User: What surface does the binder cover on this ArsR/SmtB family transcription factor from Oceanospirillales?

Target: MTENQLQSDTPTFGTEAARLFRCLGDSTRLSLMLLIQEQGELCVCELTEALQLSQPKISRHLAQLRQCGLVEDRRQGQWVFYRLPDSLPGWMGRVLAATAAGQARMIEPAIQRLEVMQNRPERCC

Starting binder, a 90-residue minibinder: MSRAMRLLISYAEKALRRARRRRRRRRLGPGERALIRKIRRVAASIDRRSPDYYVIKYGSRVFIRALRSGRLRGRRAARRFLRRLRNVGQ

The two are predicted to dock like this:
């Protein structure tokens, strides 16, 4: 077979947008994104409490989100906080806001658990 | 960026600055209450077919909750969300 497929000038299909949607195509990772957007930043302990999932599962999904560029971590003393990057494309911010508005029930129980959670880490700048 | 989005961002920014200055008081001041009413009007008037409909509805909820809670954590979250909104459509 010739190398016609290697000679294509078209951009690789599935670049930035498709990659980001594939990363969001998991209910846990989508919930994490909606929670982090809502709260600004969260640590693993808060996310395990909010979603009622094990710490290893939460950490694995956060690593996947970080690898695809949807979250970044911020270290402050002993704490690691996850937040949406300032470089997040504006259109992705619109997608997440629309999802939060249309699917508010998805994270409502998690938000309630965070509201009453004890011993949440103190944030500083 | 739509006019409604510009208004939301402007009102939210002003309201968060006022909330920051009142630090020790937990109750909303008159200026903050007026800005919340303006934010609500933007959300109530946005056309369901607007490409900004969900962003306006969600954003208004975020900003009002942050102002009413009086918590530093809530205001920080709202400021980060506001910064991302400023980048929308860029």
């Amino acid at each position: 077979m010739t190398e016609n497929q290697l000679q294509s000038d078209t951009p690789t299909f599935g670049t930035e947008a498709a990659r980001l949607f594939r990363c969001l195509g998991d209910s846990t990772r989508l919930s994490l994104m909606l929670l982090i957007q809502e709260q600004g930043e969260l640590c693993v302990c808060e996310l395990t409490e909010a979603l009622q999932l094990s710490q290893p599962k939460i950490s694995r999904h956060l690593a996947q989100l970080r690898q695809c560029g949807l979250v970044e971590d911020r270290r402050q003393g002993q704490w690691v906080f996850y937040r949406l990057p300032d470089s997040l494309p504006g259109w992705m911010g619109r997608v997440l806001a629309a999802t939060a508005a249309g699917q508010a029930r998805m994270i409502e129980p998690a938000i309630q658990r965070l509201e009453v959670m004890q011993n949440r880490p103190e944030r500083c700048c | 960026m739509s006019r409604a989005m510009r208004l939301l961002i402007s009102y939210a920014e002003k309201a968060l600055r006022r909330a920051r200055r009142r630090r020790r008081r937990r109750r909303l001041g008159p200026g903050e209450r007026a800005l919340i009413r303006k934010i609500r009007r933007v959300a109530a008037s946005i056309d369901r077919r607007s490409p900004d409909y969900y962003v306006i509805k969600y954003g208004s909820r975020v900003f009002i909750r942050a102002l009413r809670s009086g918590r530093l954590r809530g205001r920080r979250a709202a400021r980060r969300f506001l910064r991302r909104l400023r980048n929308v459509g860029q």

Expert: The site spans the target's helical Q37 to Q39 and G90 to A101, strand residues E72 and R83, and the L84 to D86 loop. Every structure and outcome here is computed, not measured.

User: Is the first trial, D52S+R73M, positive, negative or null for affinity?

Expert: Negative, by prediction. Binder position 52 is in helix 3 and 73 in a loop. Neither design has a reliable placement on the target, so contacts cannot explain the drop. The starting design remains the parent.

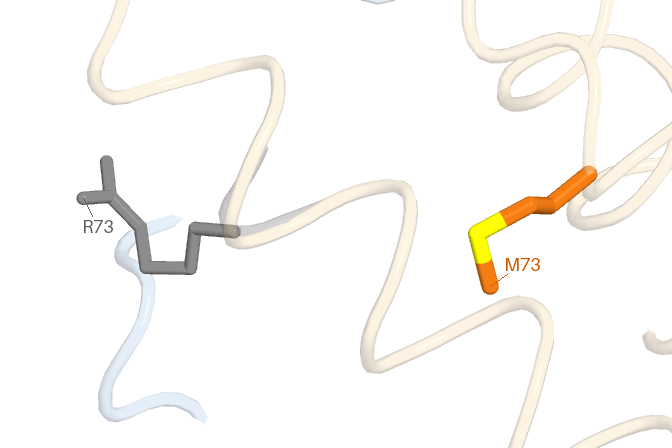
R73M with the old binder laid onto the new pose, old side chain gray and new orange; target residues, otherwise blue, are too distant to draw. The close-ups each come from a single predicted structure, whose polar contacts are dashed; only those that persist from model to model count as bonds in the text.

User: Does V62I make it bind better?

Expert: Yes, predicted binding rises greatly. The binder now docks convincingly, with I62 in helix 3 against target E38. Isoleucine's extra carbon probably helps it reach the nonpolar stem of that glutamate. This becomes the parent.

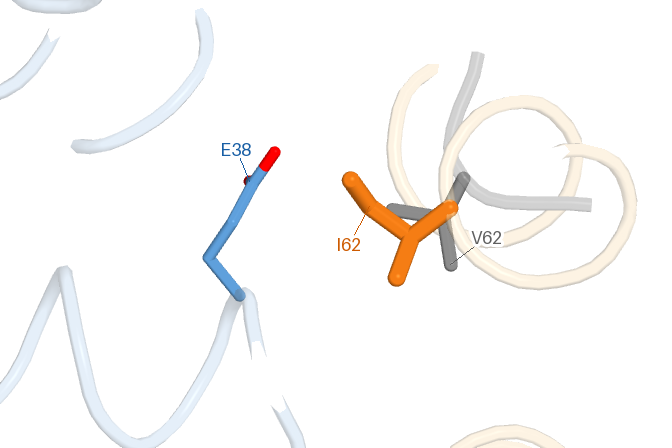
V62I beside target E38.

User: Consider V55A+N87A. Does it raise, lower or preserve binding?

Expert: It sharply lowers predicted binding. In the parent, V55 in helix 3 rests on target R94, and N87 in helix 4 hydrogen-bonds to the backbone of target D86. Alanine offers less surface and no side-chain hydrogen bond. The docking becomes uncertain, and either mutation could be responsible.

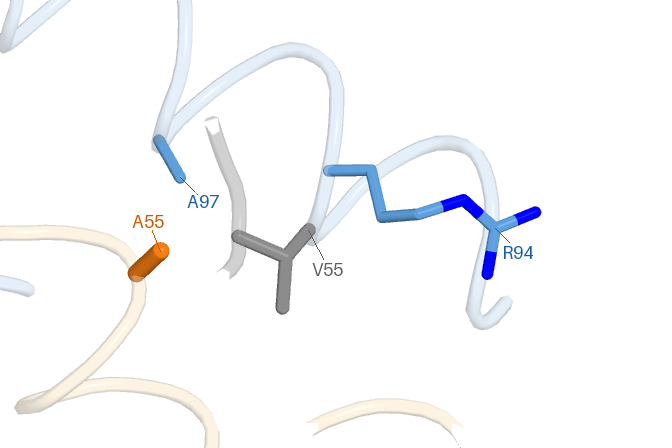
V55A with target R94 and A97.

User: Is the binder worse than its parent after Y54D?

Expert: Yes, it is predicted to be far worse. The Y54 ring in helix 3 covers target A98 and A101. A short, charged aspartate plausibly covers those methyl groups less well, and in this parent the swap leaves no dependable pose.

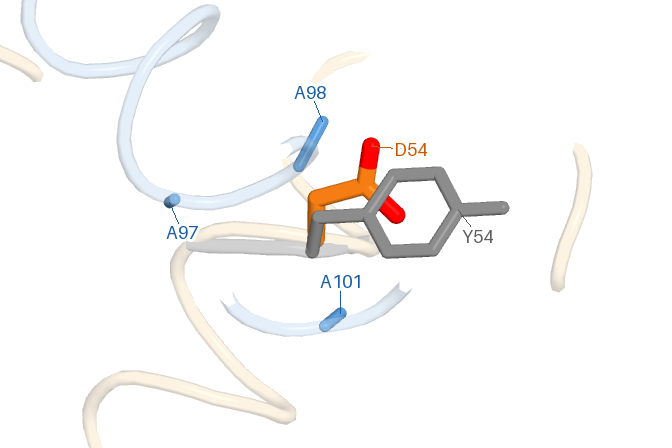
Y54D laid onto the earlier pose, with target A97, A98 and A101.

User: What effect does R76W+A77H have on affinity?

Expert: A strongly negative predicted effect. In helix 4, R76 forms a salt bridge with target E41, lies against R123 and hydrogen-bonds to the C125 backbone, despite nearby positive charges at target R74 and R83. Binder A77 grazes target Q39 and G40. Lost charge pairing or added bulk could explain why the variant finds no clear placement.

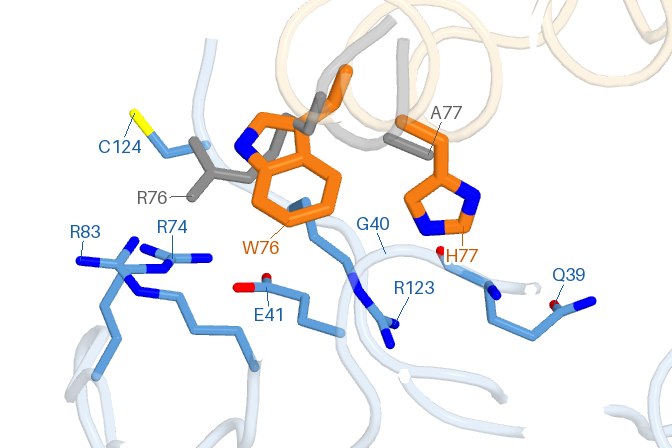
R76W+A77H with target Q39, G40, E41, R74, R83 and R123.

User: Does R80W improve binding?

Expert: No, modelled binding is much weaker, and the pose becomes unreliable. R80 in helix 4 pairs with target D86, hydrogen-bonds to the L84 backbone and leans on target G40 and R83. Tryptophan removes the like charge beside that arginine, but the lost polar bonds probably matter more.

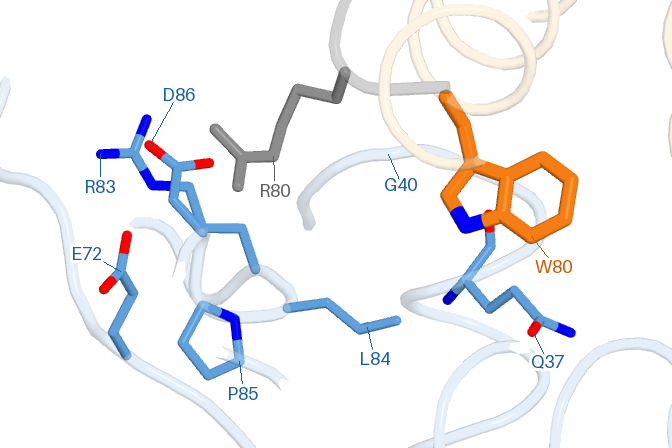
R80W with target G40, E72, R83, L84 and D86.

User: Take I62V+N87R. Does binding rise, fall or hold?

Expert: It falls steeply in the prediction. V62 only brushes target E38, while R87 keeps the hydrogen bond to the target's D86 backbone. Elsewhere, binder F81 gains contact with target A97, and binder R76 loses its bridge to E41. Undoing V62I is the natural suspect, but this trial cannot separate the mutations.

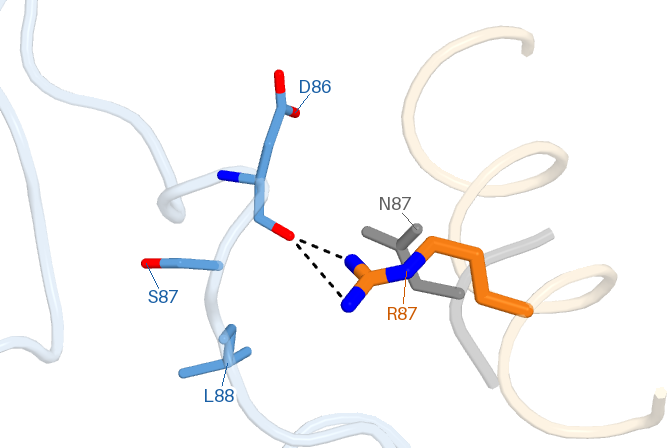
N87R with target D86, S87 and L88.

User: Does R73Y+F81H leave a worse binder than the parent?

Expert: Yes, a far worse one by prediction, with no trustworthy docking. Loop residue R73 lies along target R120 and R123 despite sharing their charge, and F81 in helix 4 skims target Q37. Those contacts do not clearly explain so large a loss.

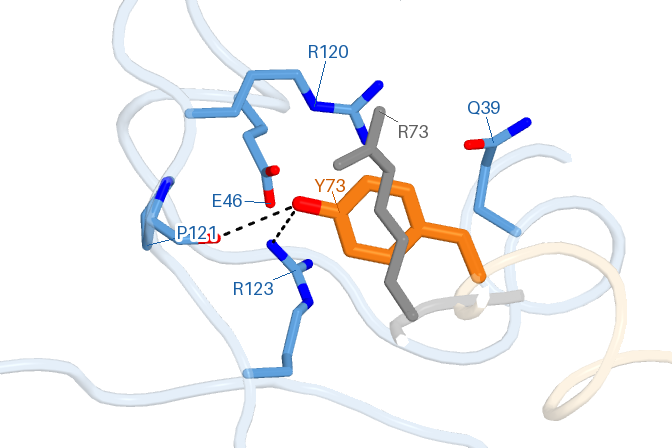
R73Y with target E46, R120, P121 and R123.

User: Is A77Y+R80L positive, negative or null?

Expert: Strongly negative, as computed, and the placement is uncertain. Tyrosine adds bulk where A77 just reaches target Q39 and G40. Leucine cannot make R80's bonds to target D86 and L84. That fits the tryptophan result, although A77Y may contribute.

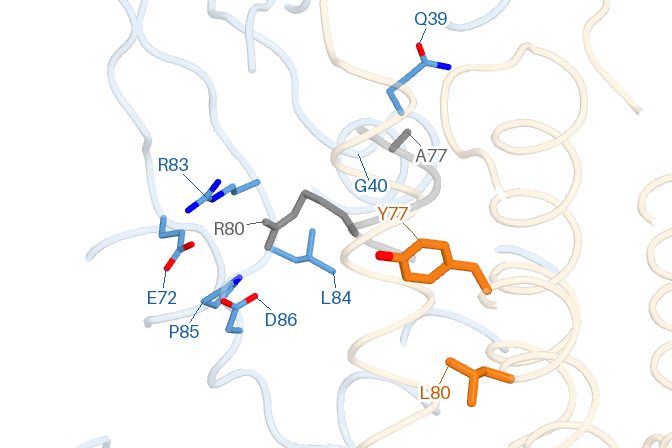
A77Y+R80L laid onto the earlier pose, with target Q39, G40, R83, L84 and D86.

User: Does it bind better with R83Y?

Expert: No, it is expected to bind far worse. The binder's R83, in helix 4, forms a salt bridge with target D86. Neutral tyrosine cannot, and the binder loses its defined pose, suggesting that this aspartate needs R83 alongside R80.

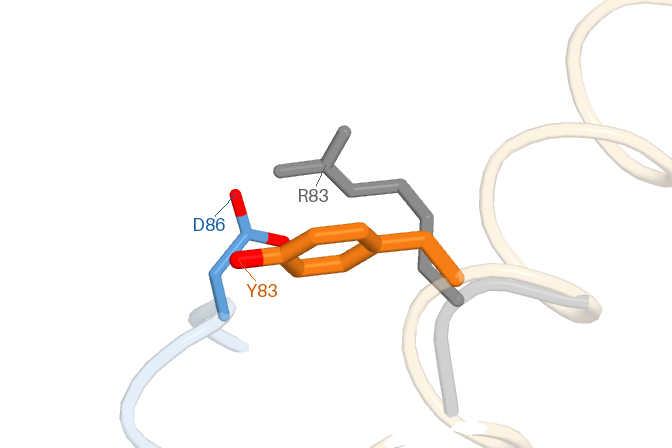
R83Y laid onto the earlier pose, with target D86.

User: Consider R65I+R83I. Is binding raised, lowered or preserved?

Expert: Lowered greatly, the predictions say. Isoleucines remove the salt bridges from R65 in helix 3 to target E38 and from binder R83 to target D86. No credible pose remains. Since position 83 is already sensitive, R65's own share is unknown.

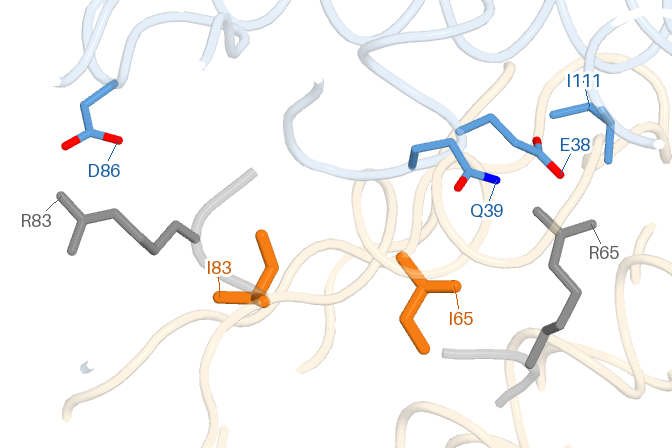
R65I+R83I laid onto the earlier pose, with target E38, Q39, D86 and I111.

User: Is P51L+V88S worse than the parent?

Expert: Yes, predicted binding is far weaker, with the docking unresolved. Loop residue P51 grazes target R94, while V88 in helix 4 nestles against target G90, G93 and R94. Glycines leave a shallow surface that valine may fill better than small, polar serine, though losing proline's rigidity could also hurt.

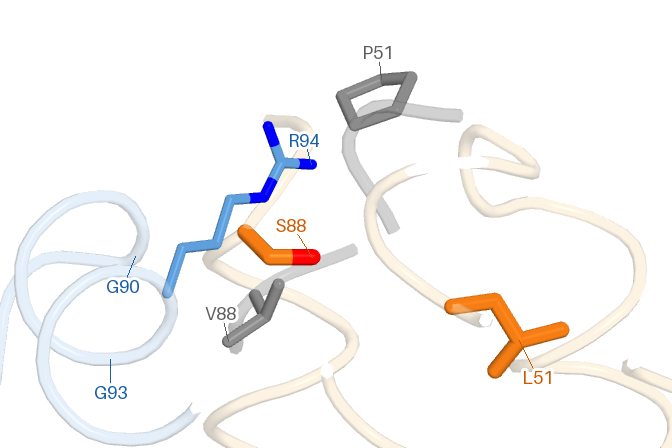
P51L+V88S laid onto the earlier pose, with target G90, G93 and R94.

User: Which way does Y58V+G74S move affinity?

Expert: The predicted effect is positive. Y58 in helix 3 hydrogen-bonds to target Q37 and E38 and contacts Q37, A97 and A100; valine keeps only A97. Loop position 74 has no consistent target contact before or after. Binder Y54 now also reaches target A97, and binder R65 hydrogen-bonds to the E38 backbone. A smaller residue may let the helix settle closer, but neither mutation is isolated. Both join the parent.

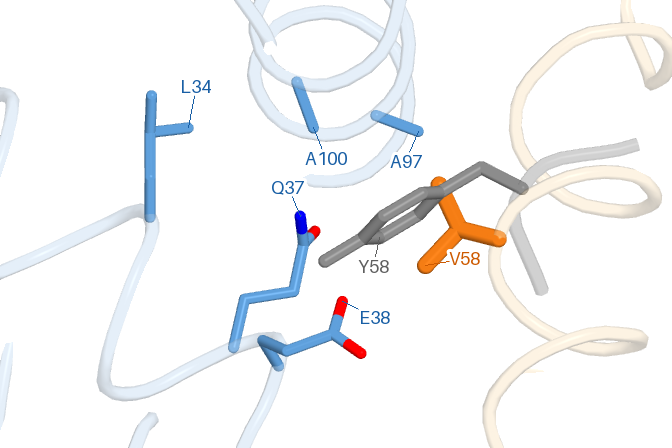
Y58V with target L34, Q37, E38, A97 and A100.

User: Does D52W+R73Y strengthen binding?

Expert: No, predicted binding drops a long way. D52 in helix 3 forms a salt bridge with target R94, whereas tryptophan merely lies against it. Y73 retains contact with target R120 and R123 without the repulsion. Binder R65 gains contact with target E38, but binder R71 comes near the like-charged R120. The lost bridge is a plausible cause, though R73Y also features in an earlier loss.

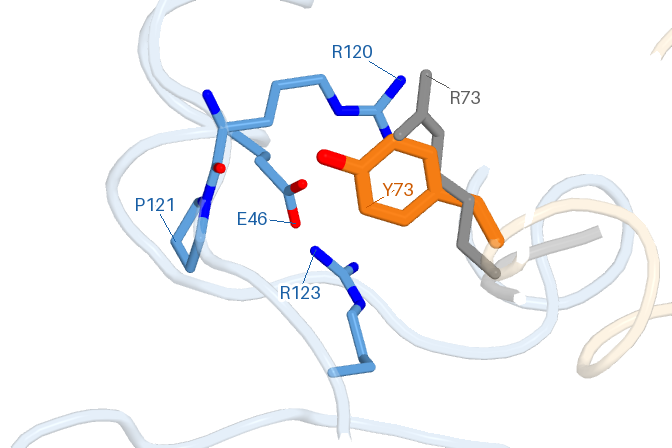
R73Y with target E46, R120, P121 and R123.

User: Consider I62V alone. Does it raise, lower or preserve binding?

Expert: It lowers computed binding greatly. Isoleucine sits firmly against target E38, and valine scarcely reaches it. This isolates the reversal and supports the inference that position 62 needs the longer side chain.

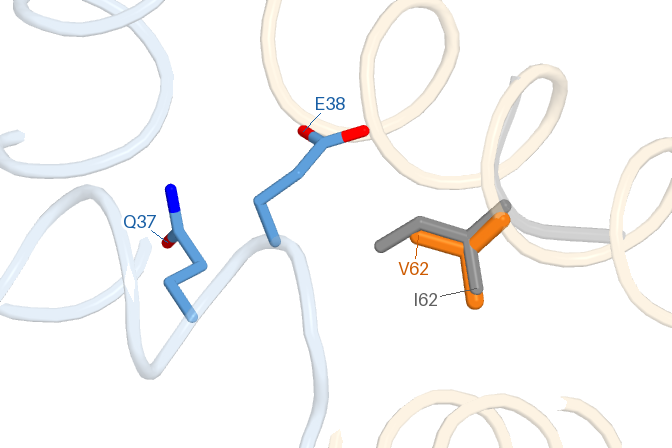
I62V with target Q37 and E38.

User: Is Y54D worse than the current parent?

Expert: Yes, it is predicted to bind worse, though the drop is milder than before. The binder stays docked, and D54 touches target A97, A98 and A101 just as tyrosine does. Binder R76 even loses its proximity to the like-charged target R83. The contacts do not explain the decline; placing a charge against nonpolar surface might.

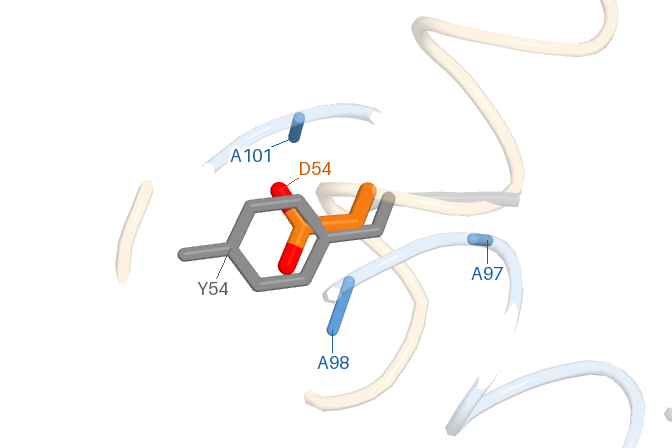
Y54D with target A97, A98 and A101.

User: Is Y54D+G89A positive, negative or null?

Expert: Strongly positive in the prediction, and it becomes the parent. The pose shifts. D54 keeps target A98 and A101 but leaves A97, and A89 in helix 4 lightly touches target R94, where glycine has no lasting contact. Binder V58 gains target A100 and A101, and I62 gains Q37. Binder R65 loses its bond to the E38 backbone, L72 leaves target R123, and R73 moves away from target R120.

Since Y54D alone hurts this same parent, G89A makes the difference, perhaps by steadying helix 4 and reseating the binder. Without a trial of G89A alone, whether D54 helps in the new pose is unknown.

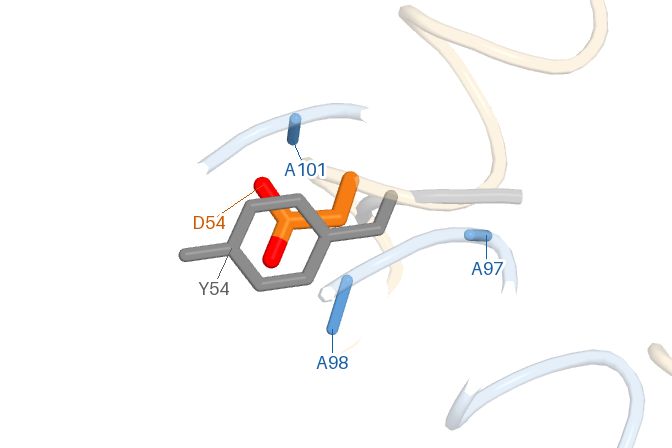
Y54D with target A97, A98 and A101.

User: Which design is best overall?

Expert: The one carrying Y54D+Y58V+V62I+G74S+G89A. It has a confidently modelled interface and is predicted to bind far better than the start.

Final binder: MSRAMRLLISYAEKALRRARRRRRRRRLGPGERALIRKIRRVAASIDRRSPDYDVIKVGSRIFIRALRSGRLRSRRAARRFLRRLRNVAQ

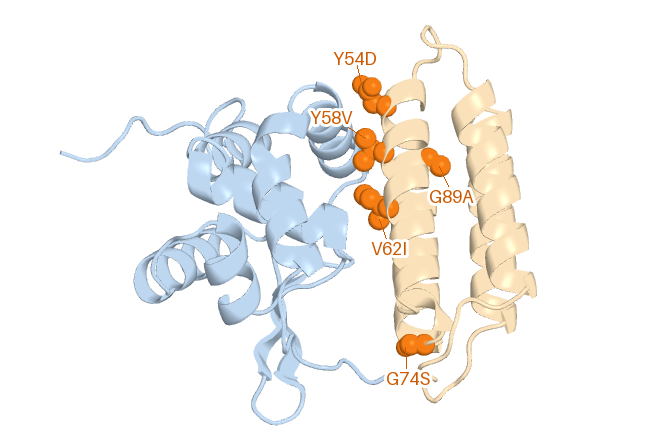
The final complex, with the target pale blue, the binder pale orange and side chains that differ from the start as orange spheres.

User: What does this target want from a binder?

Expert: The predictions favor a compact nonpolar center with complementary charges around it. Isoleucine at binder position 62, against target Q37 and E38, has the clearest support. Binder V58 covers target A97, A100 and A101, while V55 and V88 meet the surface around target G93 and R94, though these valines are never varied alone.

Arginine is favored at binder positions 80 and 83, facing target D86, with R80 also reaching E72. In the final model, binder R61 and R65 pair with target E38, R65 also with E115, and binder D52 with target R94. Binder S74, R84 and N87 hydrogen-bond to the target backbone at C125, L84 and D86, respectively.

The predictions argue against shortening I62, trading the salt-bridging arginines for aromatic or greasy residues, and introducing aspartate at binder position 54 without alanine at 89.